A nanobody for the ribonuclease P protein component

How does a binder cover a surface that is both greasy and positively charged? This site on the ribonuclease P protein component from Cytophagales sets nonpolar and aromatic side chains among lysines. Burying the former is generally favorable, while burying a lysine means replacing the water around its charge. The structures here are models, so every effect on binding is a prediction, not a measurement.

Target sequence: MRDCTFSKRERLHSKKLIKELFAKGSSFFLYPFKVIYLNQPNDTTHRLLVSVSKKKLRRAVDRNYIKRRVKEAYRLNKYVLEERGVPKKLIALIYVSQDLMGYREIEPKLKKILHKIPAAKNPTNE

Starting nanobody: QVQLVESGGGSVQAGGSLRLSCAASGTTASKYFMGWFRQAPGKEREGVAALFSQYDTTYYADSVKGRFTVSLDNAKNTVYLQMNSLKPEDTALYYCAATSAREVDAGEASDYDYWGQGTQVTVSA

Backbone model:
């Protein structure tokens, strides 16, 4: 049975962990998102941060519109991480488009991102 | 046709700095995912840094974070790689690369469509 909840534990709130994610995380670009992720082996869940560029969407109502759609798409599709056996991660999804994309455009992009996040160590280890 | 020409390579002692330039023509560089790669003798080509200016997105390899900075001058249509605190292991042939693709792993050379000829960087101990 697929879990489609998105609890408070699954949200990334810690300023310390957010700083670590941006400093040490691995990343890729998949329009309209910049994706950053970092293994968190001692955690019990994946933790998600959704951010929307103020430079691209100046109105708070537009940024909140996008955040709601992204969180909904994540909630319905996070099972991909479990089915792929992905180790627990901190994940940032940063929306960088000027376009107000609807759910039907966001959801396929989000699902593709969840399939792309590595199930093992970062493949672009330098 | 997109053309990329690197310049600014040279020899420097460890701890020194260099700034590489990638002059782009046939496109507007801010609308492309612009990457810097390097290849040391006997090693595979590796991604170093990248910039997608249109979407305010940058990427850095772990080995260069805090030392290298990628930037764009829109007026000159030129991407820069500022390299500080250089080490002998930074010695390589440096390439500029570009793609208009909307899914890009910054360090994956096969994701880039256009390539320059490269500029040599040599860091002596």
């Amino acid at each position: 049975m697929r879990d489609c909840t998105f609890s408070k534990r699954e949200r990334l709130h810690s300023k310390k962990l957010i700083k670590e994610l941006f400093a040490k995380g691995s990343s890729f670009f998949l329009y309209p998102f910049k994706v950053i992720y970092l293994n968190q082996p001692n955690d019990t869940t994946h933790r998600l941060l959704v951010s929307v560029s103020k430079k691209k969407l100046r109105r708070a109502v537009d940024r909140n519109y996008i955040k709601r759609r992204v969180k909904e798409a994540y909630r319905l599709n996070k099972y991909v991480l479990e089915e792929r056996g992905v180790p627990k991660k901190l994940i940032a999804l940063i929306y960088v488009s000027q376009d107000l994309m609807g759910y039907r455009e966001i959801e396929p992009k989000l699902k593709k991102i969840l399939h792309k996040i590595p199930a093992a160590k970062n493949p672009t280890n330098e | 046709q997109v053309q990329l020409v690197e310049s600014g390579g040279g020899s420097v002692q460890a701890g020194g700095s260099l700034r590489l330039s990638c002059a782009a023509s046939g496109t507007t560089a801010s609308k492309y995912f612009m990457g810097w790669f390097r290849q040391a003798p006997g090693k595979e080509r590796e991604g170093v840094a990248a910039l997608f200016s249109q979407y305010d997105t940058t990427y850095y390899a772990d080995s260069v974070k805090g030392r290298f900075t990628v930037s764009l001058d829109n007026a000159k249509n030129t991407v820069y790689l500022q390299m500080n605190s250089l080490k002998p292991e930074d010695t390589a042939l440096y390439y500029c690369a570009a793609t208009s693709a909307r899914e890009v792993d910054a360090g994956e050379a096969s994701d880039y469509d256009y390539w320059g000829q490269g500029t040599q960087v040599t860091v002596s101990a």

Numbering runs sequentially along each chain, not by an antibody scheme. Residues belong to the nanobody unless marked as the target's.

At the start, Phe33 in CDR1 and Phe52 and Tyr55 in CDR2 gather around target Phe29. In CDR3, the backbones of Arg102 and Val104 hydrogen-bond with those of target Tyr31 and Phe29, while Glu103 forms salt bridges with target Lys112 and Lys116. This is the initial working design, and each trial is made from and compared with the best design so far.

Trial 1. What happens on changing tyrosine 59 to lysine in CDR2 and arginine 102 to tryptophan in CDR3?

Prediction: The variant is far inferior by the score. Tyr59 rests on target Ser27 and Arg102 on target Tyr31 beforehand, but the variant has no reliable placement. Added charge at 59 or bulk at 102 could be responsible.

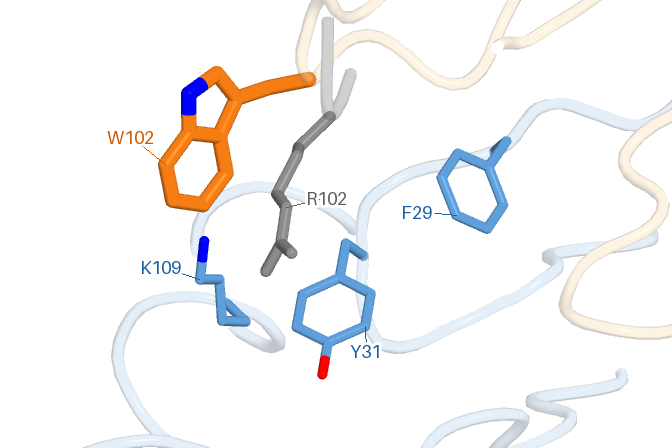
Arginine 102 to tryptophan, overlaid on the earlier pose near target Phe29, Tyr31 and Lys109, with the old side chain gray, the new one orange and target residues blue. Here and below, any dashes link polar atoms that lie close in one sampled model; the discussion ignores those that don't recur across predictions.

Trial 2. How does the design fare with arginine 102 to glutamine and aspartate 111 to serine, both in CDR3?

Prediction: It is superior by the score and becomes the working design. Gln102 keeps the backbone bond and packing with target Tyr31 and adds a hydrogen bond to target Lys109. Removing a positive charge near that lysine plausibly helps. Position 111 makes no lasting contact in either form, though its share cannot be separated.

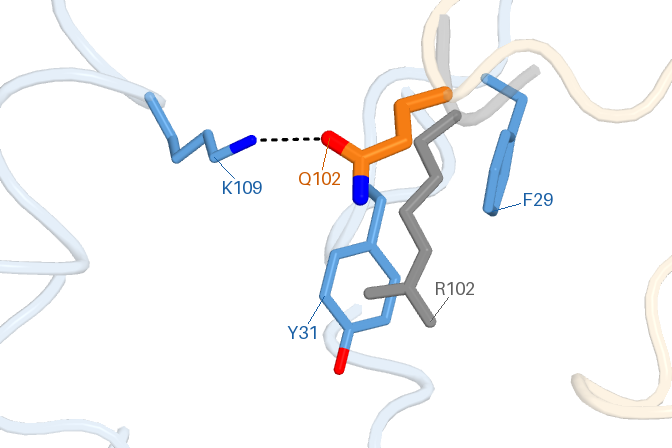
Arginine 102 to glutamine, with target Phe29, Tyr31 and Lys109.

Trial 3. What follows from tyrosine 55 to valine and threonine 57 to valine in CDR2?

Prediction: By the score, this pair is inferior. Tyr55 spans target Phe29, Tyr31 and Val96, whereas the shorter Val55 misses Tyr31. Val57 retains threonine's contact with target Lys34 and adds target Phe29 and Val96, apparently too little compensation.

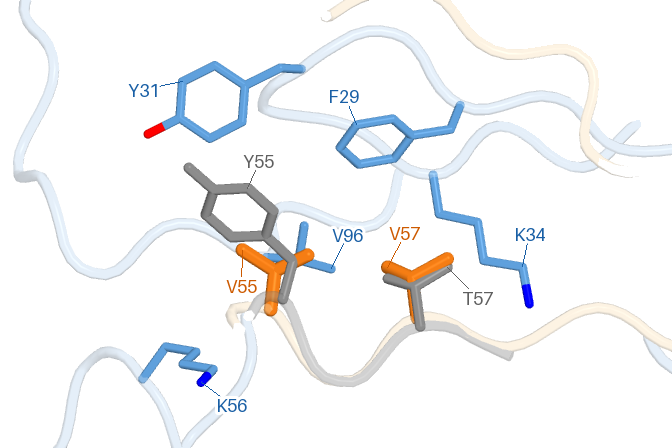
Tyrosine 55 to valine and threonine 57 to valine, with target Phe29, Tyr31, Lys34 and Val96.

Trial 4. What is the effect of aspartate 56 to tryptophan and threonine 58 to glutamine in CDR2?

Prediction: The result is far inferior by the score. Asp56 forms salt bridges with target Lys55 and Lys56, while Trp56 only lies against target Lys55. Gln58 preserves threonine's backbone hydrogen bond to target Lys34, so the lost charge pairing is the likelier cause.

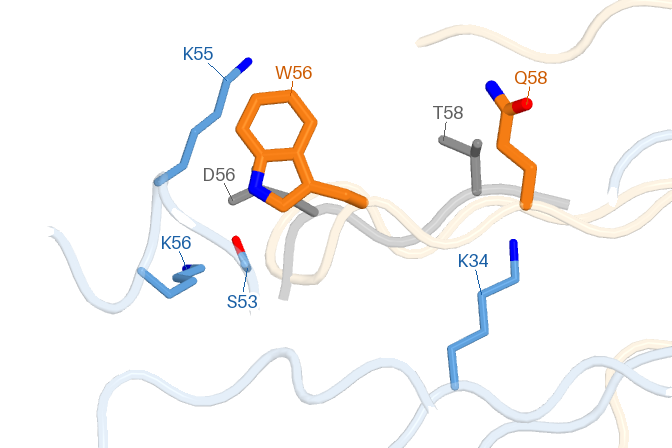
Aspartate 56 to tryptophan and threonine 58 to glutamine, with target Lys34, Lys55 and Lys56.

Trial 5. What about tyrosine 55 to tryptophan with aspartate 56 to lysine?

Prediction: The score marks this variant as far inferior, and its pose is uncertain. The replacements enlarge the ring beside target Phe29 and Tyr31 and put a positive charge where aspartate pairs with target lysines. Crowding and repulsion are both plausible.

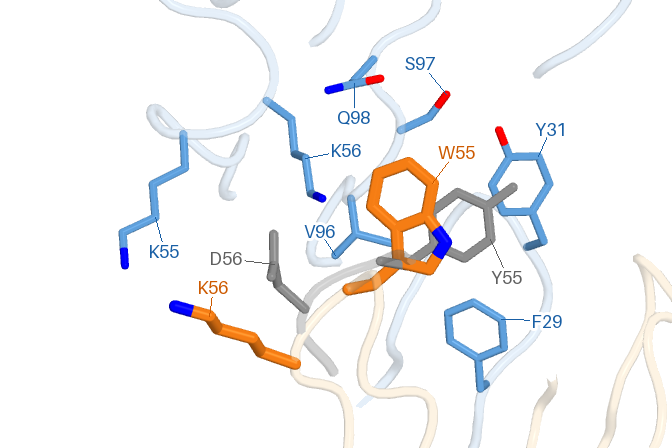
Tyrosine 55 to tryptophan and aspartate 56 to lysine, with target Phe29, Tyr31, Lys55 and Lys56.

Trial 6. What do phenylalanine 52 to lysine and glutamine 102 to leucine do together?

Prediction: The variant is about level by the score, so the working design stays. Lys52 gives up phenylalanine's packing on target Phe29. Leu102 loses the hydrogen bond to target Lys109 but keeps the backbone bond and packing with target Tyr31. Either both losses matter little or opposing effects cancel.

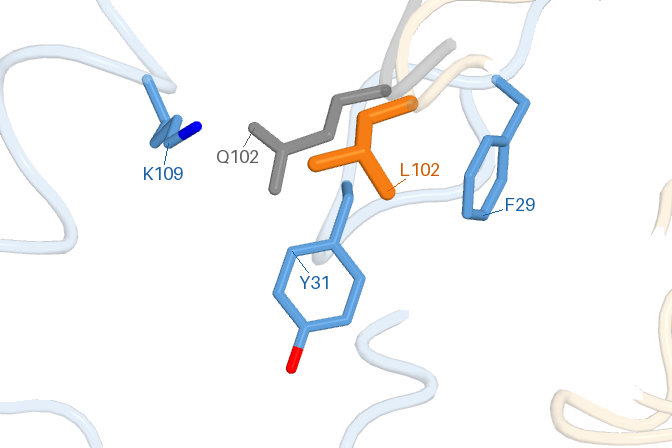
Glutamine 102 to leucine, with target Phe29, Tyr31 and Lys109.

Trial 7. Where do aspartate 56 to asparagine and tyrosine 59 to methionine lead?

Prediction: They give a design far inferior by the score, with no dependable pose. Asparagine resembles aspartate in shape but lacks the charge for salt bridges with target Lys55 and Lys56. Tyr59 only grazes target Ser27 in the working design, which points toward the lost charge without clearing methionine.

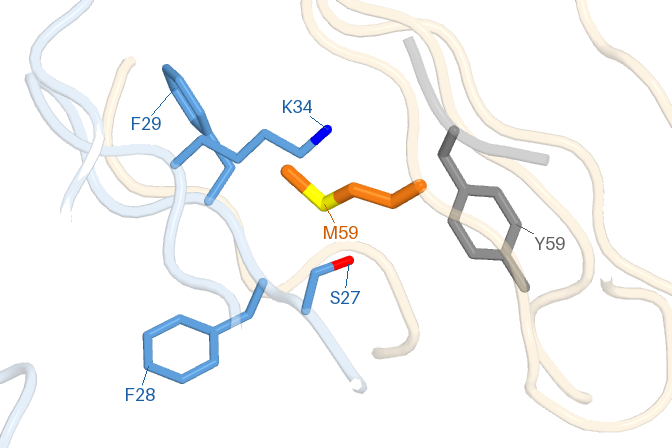
Tyrosine 59 to methionine, with target Ser27, Phe28, Phe29 and Lys34.

Trial 8. How does glutamine 54 to lysine in CDR2 combine with glutamine 102 to leucine?

Prediction: This combination is superior by the score, and both replacements enter the working design. Lys54 keeps glutamine's backbone hydrogen bond to target Lys56. Leu102 again holds target Tyr31 and releases target Lys109. No new contact explains the gain. Leucine may suit the aromatic neighbor, a benefit that Lys52 could have masked in trial 6.

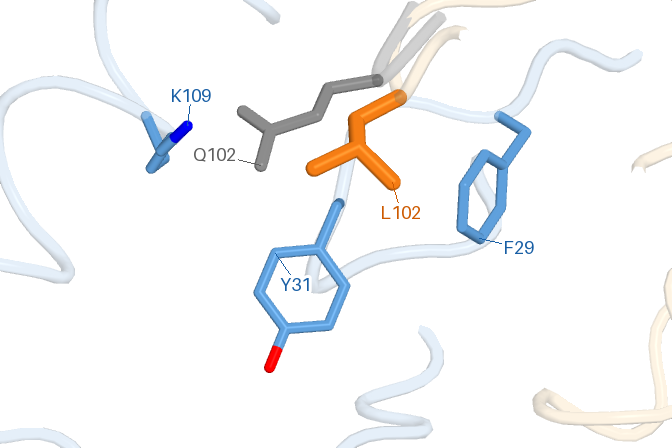
Glutamine 102 to leucine, beside target Phe29, Tyr31 and Lys109.

Trial 9. What comes of tyrosine 55 to histidine and, in CDR3, valine 104 to tyrosine?

Prediction: Far inferior by the score, the variant cannot be placed with confidence. Histidine offers a smaller, more polar ring to target Phe29, Tyr31 and Val96. Tyrosine at 104 may be too bulky where valine's backbone bonds to target Phe29.

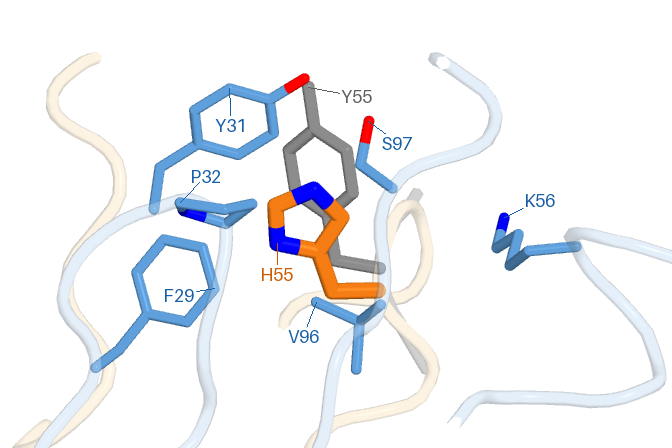
Tyrosine 55 to histidine, overlaid on the earlier pose near target Phe29, Tyr31 and Val96.

Trial 10. What results from phenylalanine 52 to isoleucine and glutamate 103 to valine?

Prediction: The design is inferior by the score. Ile52 loses steady contact with target Phe29. Val103 still packs against target Leu30 and Lys116 but cannot form glutamate's salt bridges with target Lys112 and Lys116. Since trial 6 loses the same Phe52 contact without an overall penalty, the missing charge is the stronger suspect.

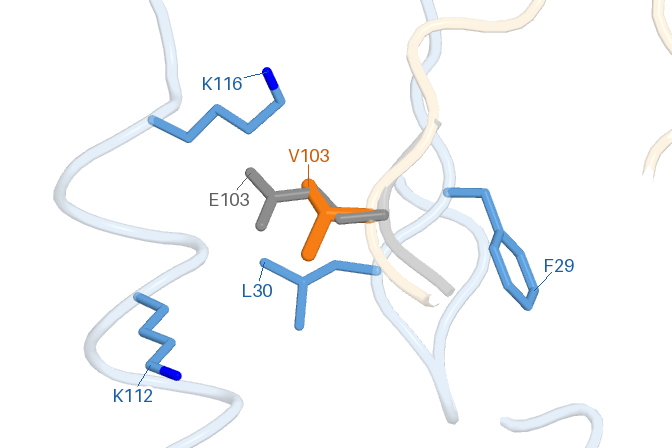
Glutamate 103 to valine, with target Leu30, Lys112 and Lys116.

Trial 11. How do phenylalanine 33 to tryptophan and tyrosine 55 to isoleucine compare with the working design?

Prediction: They are far inferior by the score and leave the binding geometry unresolved. Both original rings lean on target Phe29, so enlarging one while removing the other may spoil the fit around it.

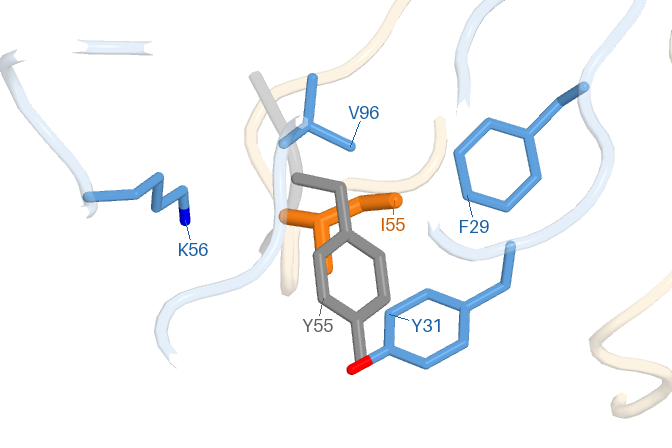
Tyrosine 55 to isoleucine, with target Phe29, Tyr31 and Val96.

Trial 12. What happens with threonine 58 to lysine and tyrosine 59 to leucine?

Prediction: The score finds the pair far inferior. Leu59 reaches beyond target Ser27 to target Phe28, Phe29 and Lys34. However, Lys58 loses the backbone bond to target Lys34 and scarcely meets it, perhaps through repulsion. Although new contacts appear elsewhere, Glu103 loses its salt bridge with target Lys116 and Val104 its backbone bond with target Phe29, suggesting that the nanobody shifts.

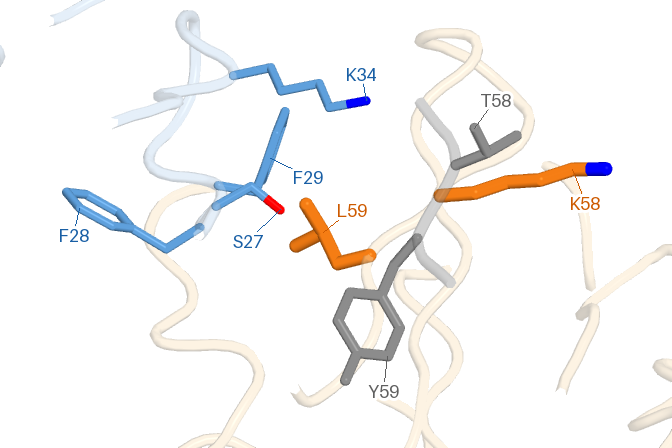
Tyrosine 59 to leucine and threonine 58 to lysine, with target Ser27, Phe28, Phe29 and Lys34.

Trial 13. What is the outcome of tyrosine 55 to lysine and aspartate 56 to glutamate?

Prediction: This design is far inferior by the score, and no trustworthy pose emerges. Glutamate keeps the charge that pairs with target Lys56, though its extra length may matter. Lysine at 55 probably suits target Phe29, Tyr31 and Val96 less well than a ring does.

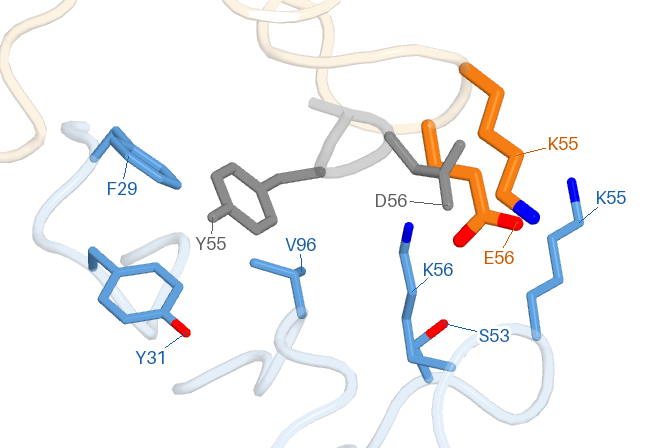
Tyrosine 55 to lysine and aspartate 56 to glutamate, overlaid on the earlier pose near target Phe29, Tyr31, Lys55 and Lys56.

Trial 14. What do threonine 58 to aspartate and, in CDR3, alanine 106 to tryptophan bring?

Prediction: The variant is superior by the score and takes over as the working design. Asp58 keeps the backbone bond to target Lys34, and its charge may complement that lysine, although no salt bridge appears. Trp106 brushes target Ser27, where alanine makes no steady contact, and Tyr59 now packs against target Ser27 and Lys34. Either replacement could account for the gain.

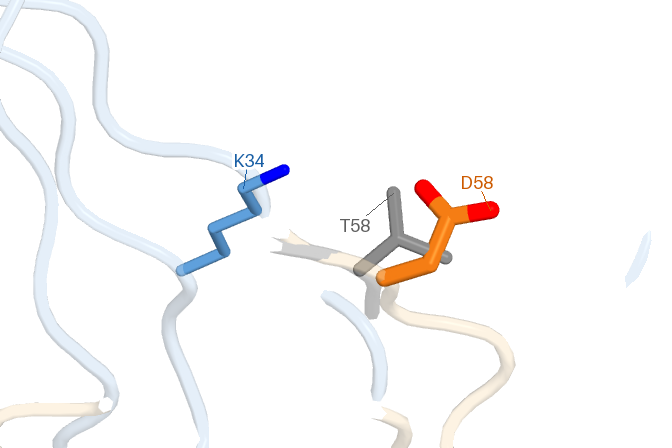
Threonine 58 to aspartate, with target Lys34.

Trial 15. What follows from tyrosine 55 to leucine and threonine 57 to isoleucine?

Prediction: By the score, the result is far inferior. Leu55 touches the same target residues as tyrosine. Ile57 keeps target Val96 but trades target Lys34 for Phe29, which Val104 now also packs against. These contacts hardly explain so large a drop, though leucine may reproduce a flat ring's fit poorly.

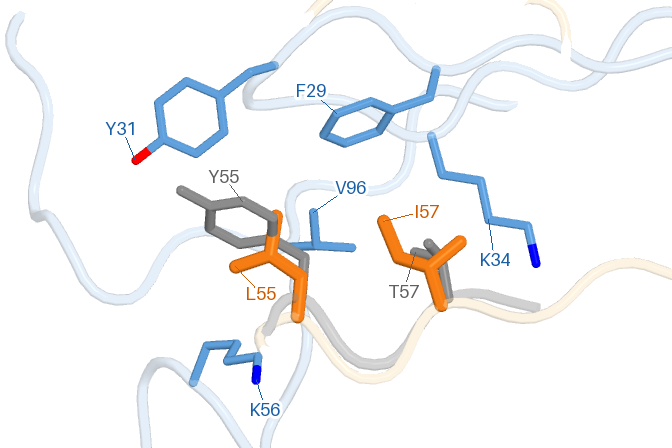
Tyrosine 55 to leucine and threonine 57 to isoleucine, with target Phe29, Tyr31, Lys34 and Val96.

The best design overall comes from trial 14 and carries Lys54, Asp58, Leu102, Trp106 and Ser111. It is far superior to the start by the score, with a confidently predicted interface.

Final nanobody: QVQLVESGGGSVQAGGSLRLSCAASGTTASKYFMGWFRQAPGKEREGVAALFSKYDTDYYADSVKGRFTVSLDNAKNTVYLQMNSLKPEDTALYYCAATSALEVDWGEASSYDYWGQGTQVTVSA

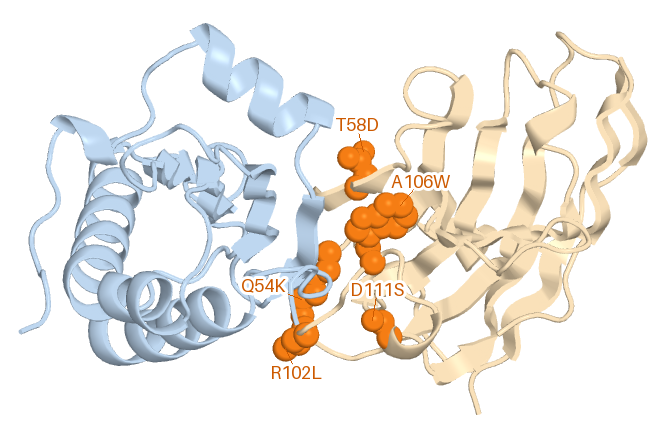
The final complex, with the target pale blue, the nanobody pale orange and side chains that differ from the start as orange spheres.

For this target, the predictions favor aromatic packing flanked by acidic side chains. Tyr55 covers target Phe29, Tyr31 and Val96, supported at Phe29 by Phe33 and the seemingly more dispensable Phe52. Asp56 pairs with target Lys55 and Lys56, Glu103 with target Lys112 and Lys116, and Asp105 with target Lys116. Backbone hydrogen bonds from 54, 58, 102 and 104 complete the fit, with lysine accepted at 54, aspartate preferred at 58, uncharged leucine at 102 and compact valine retained at 104.

The predictions argue against replacing Tyr55 or Tyr59, removing the negative charge at 56 or 103, and placing lysine at 58. Because every trial pairs its replacements, these preferences are inferences rather than isolated effects.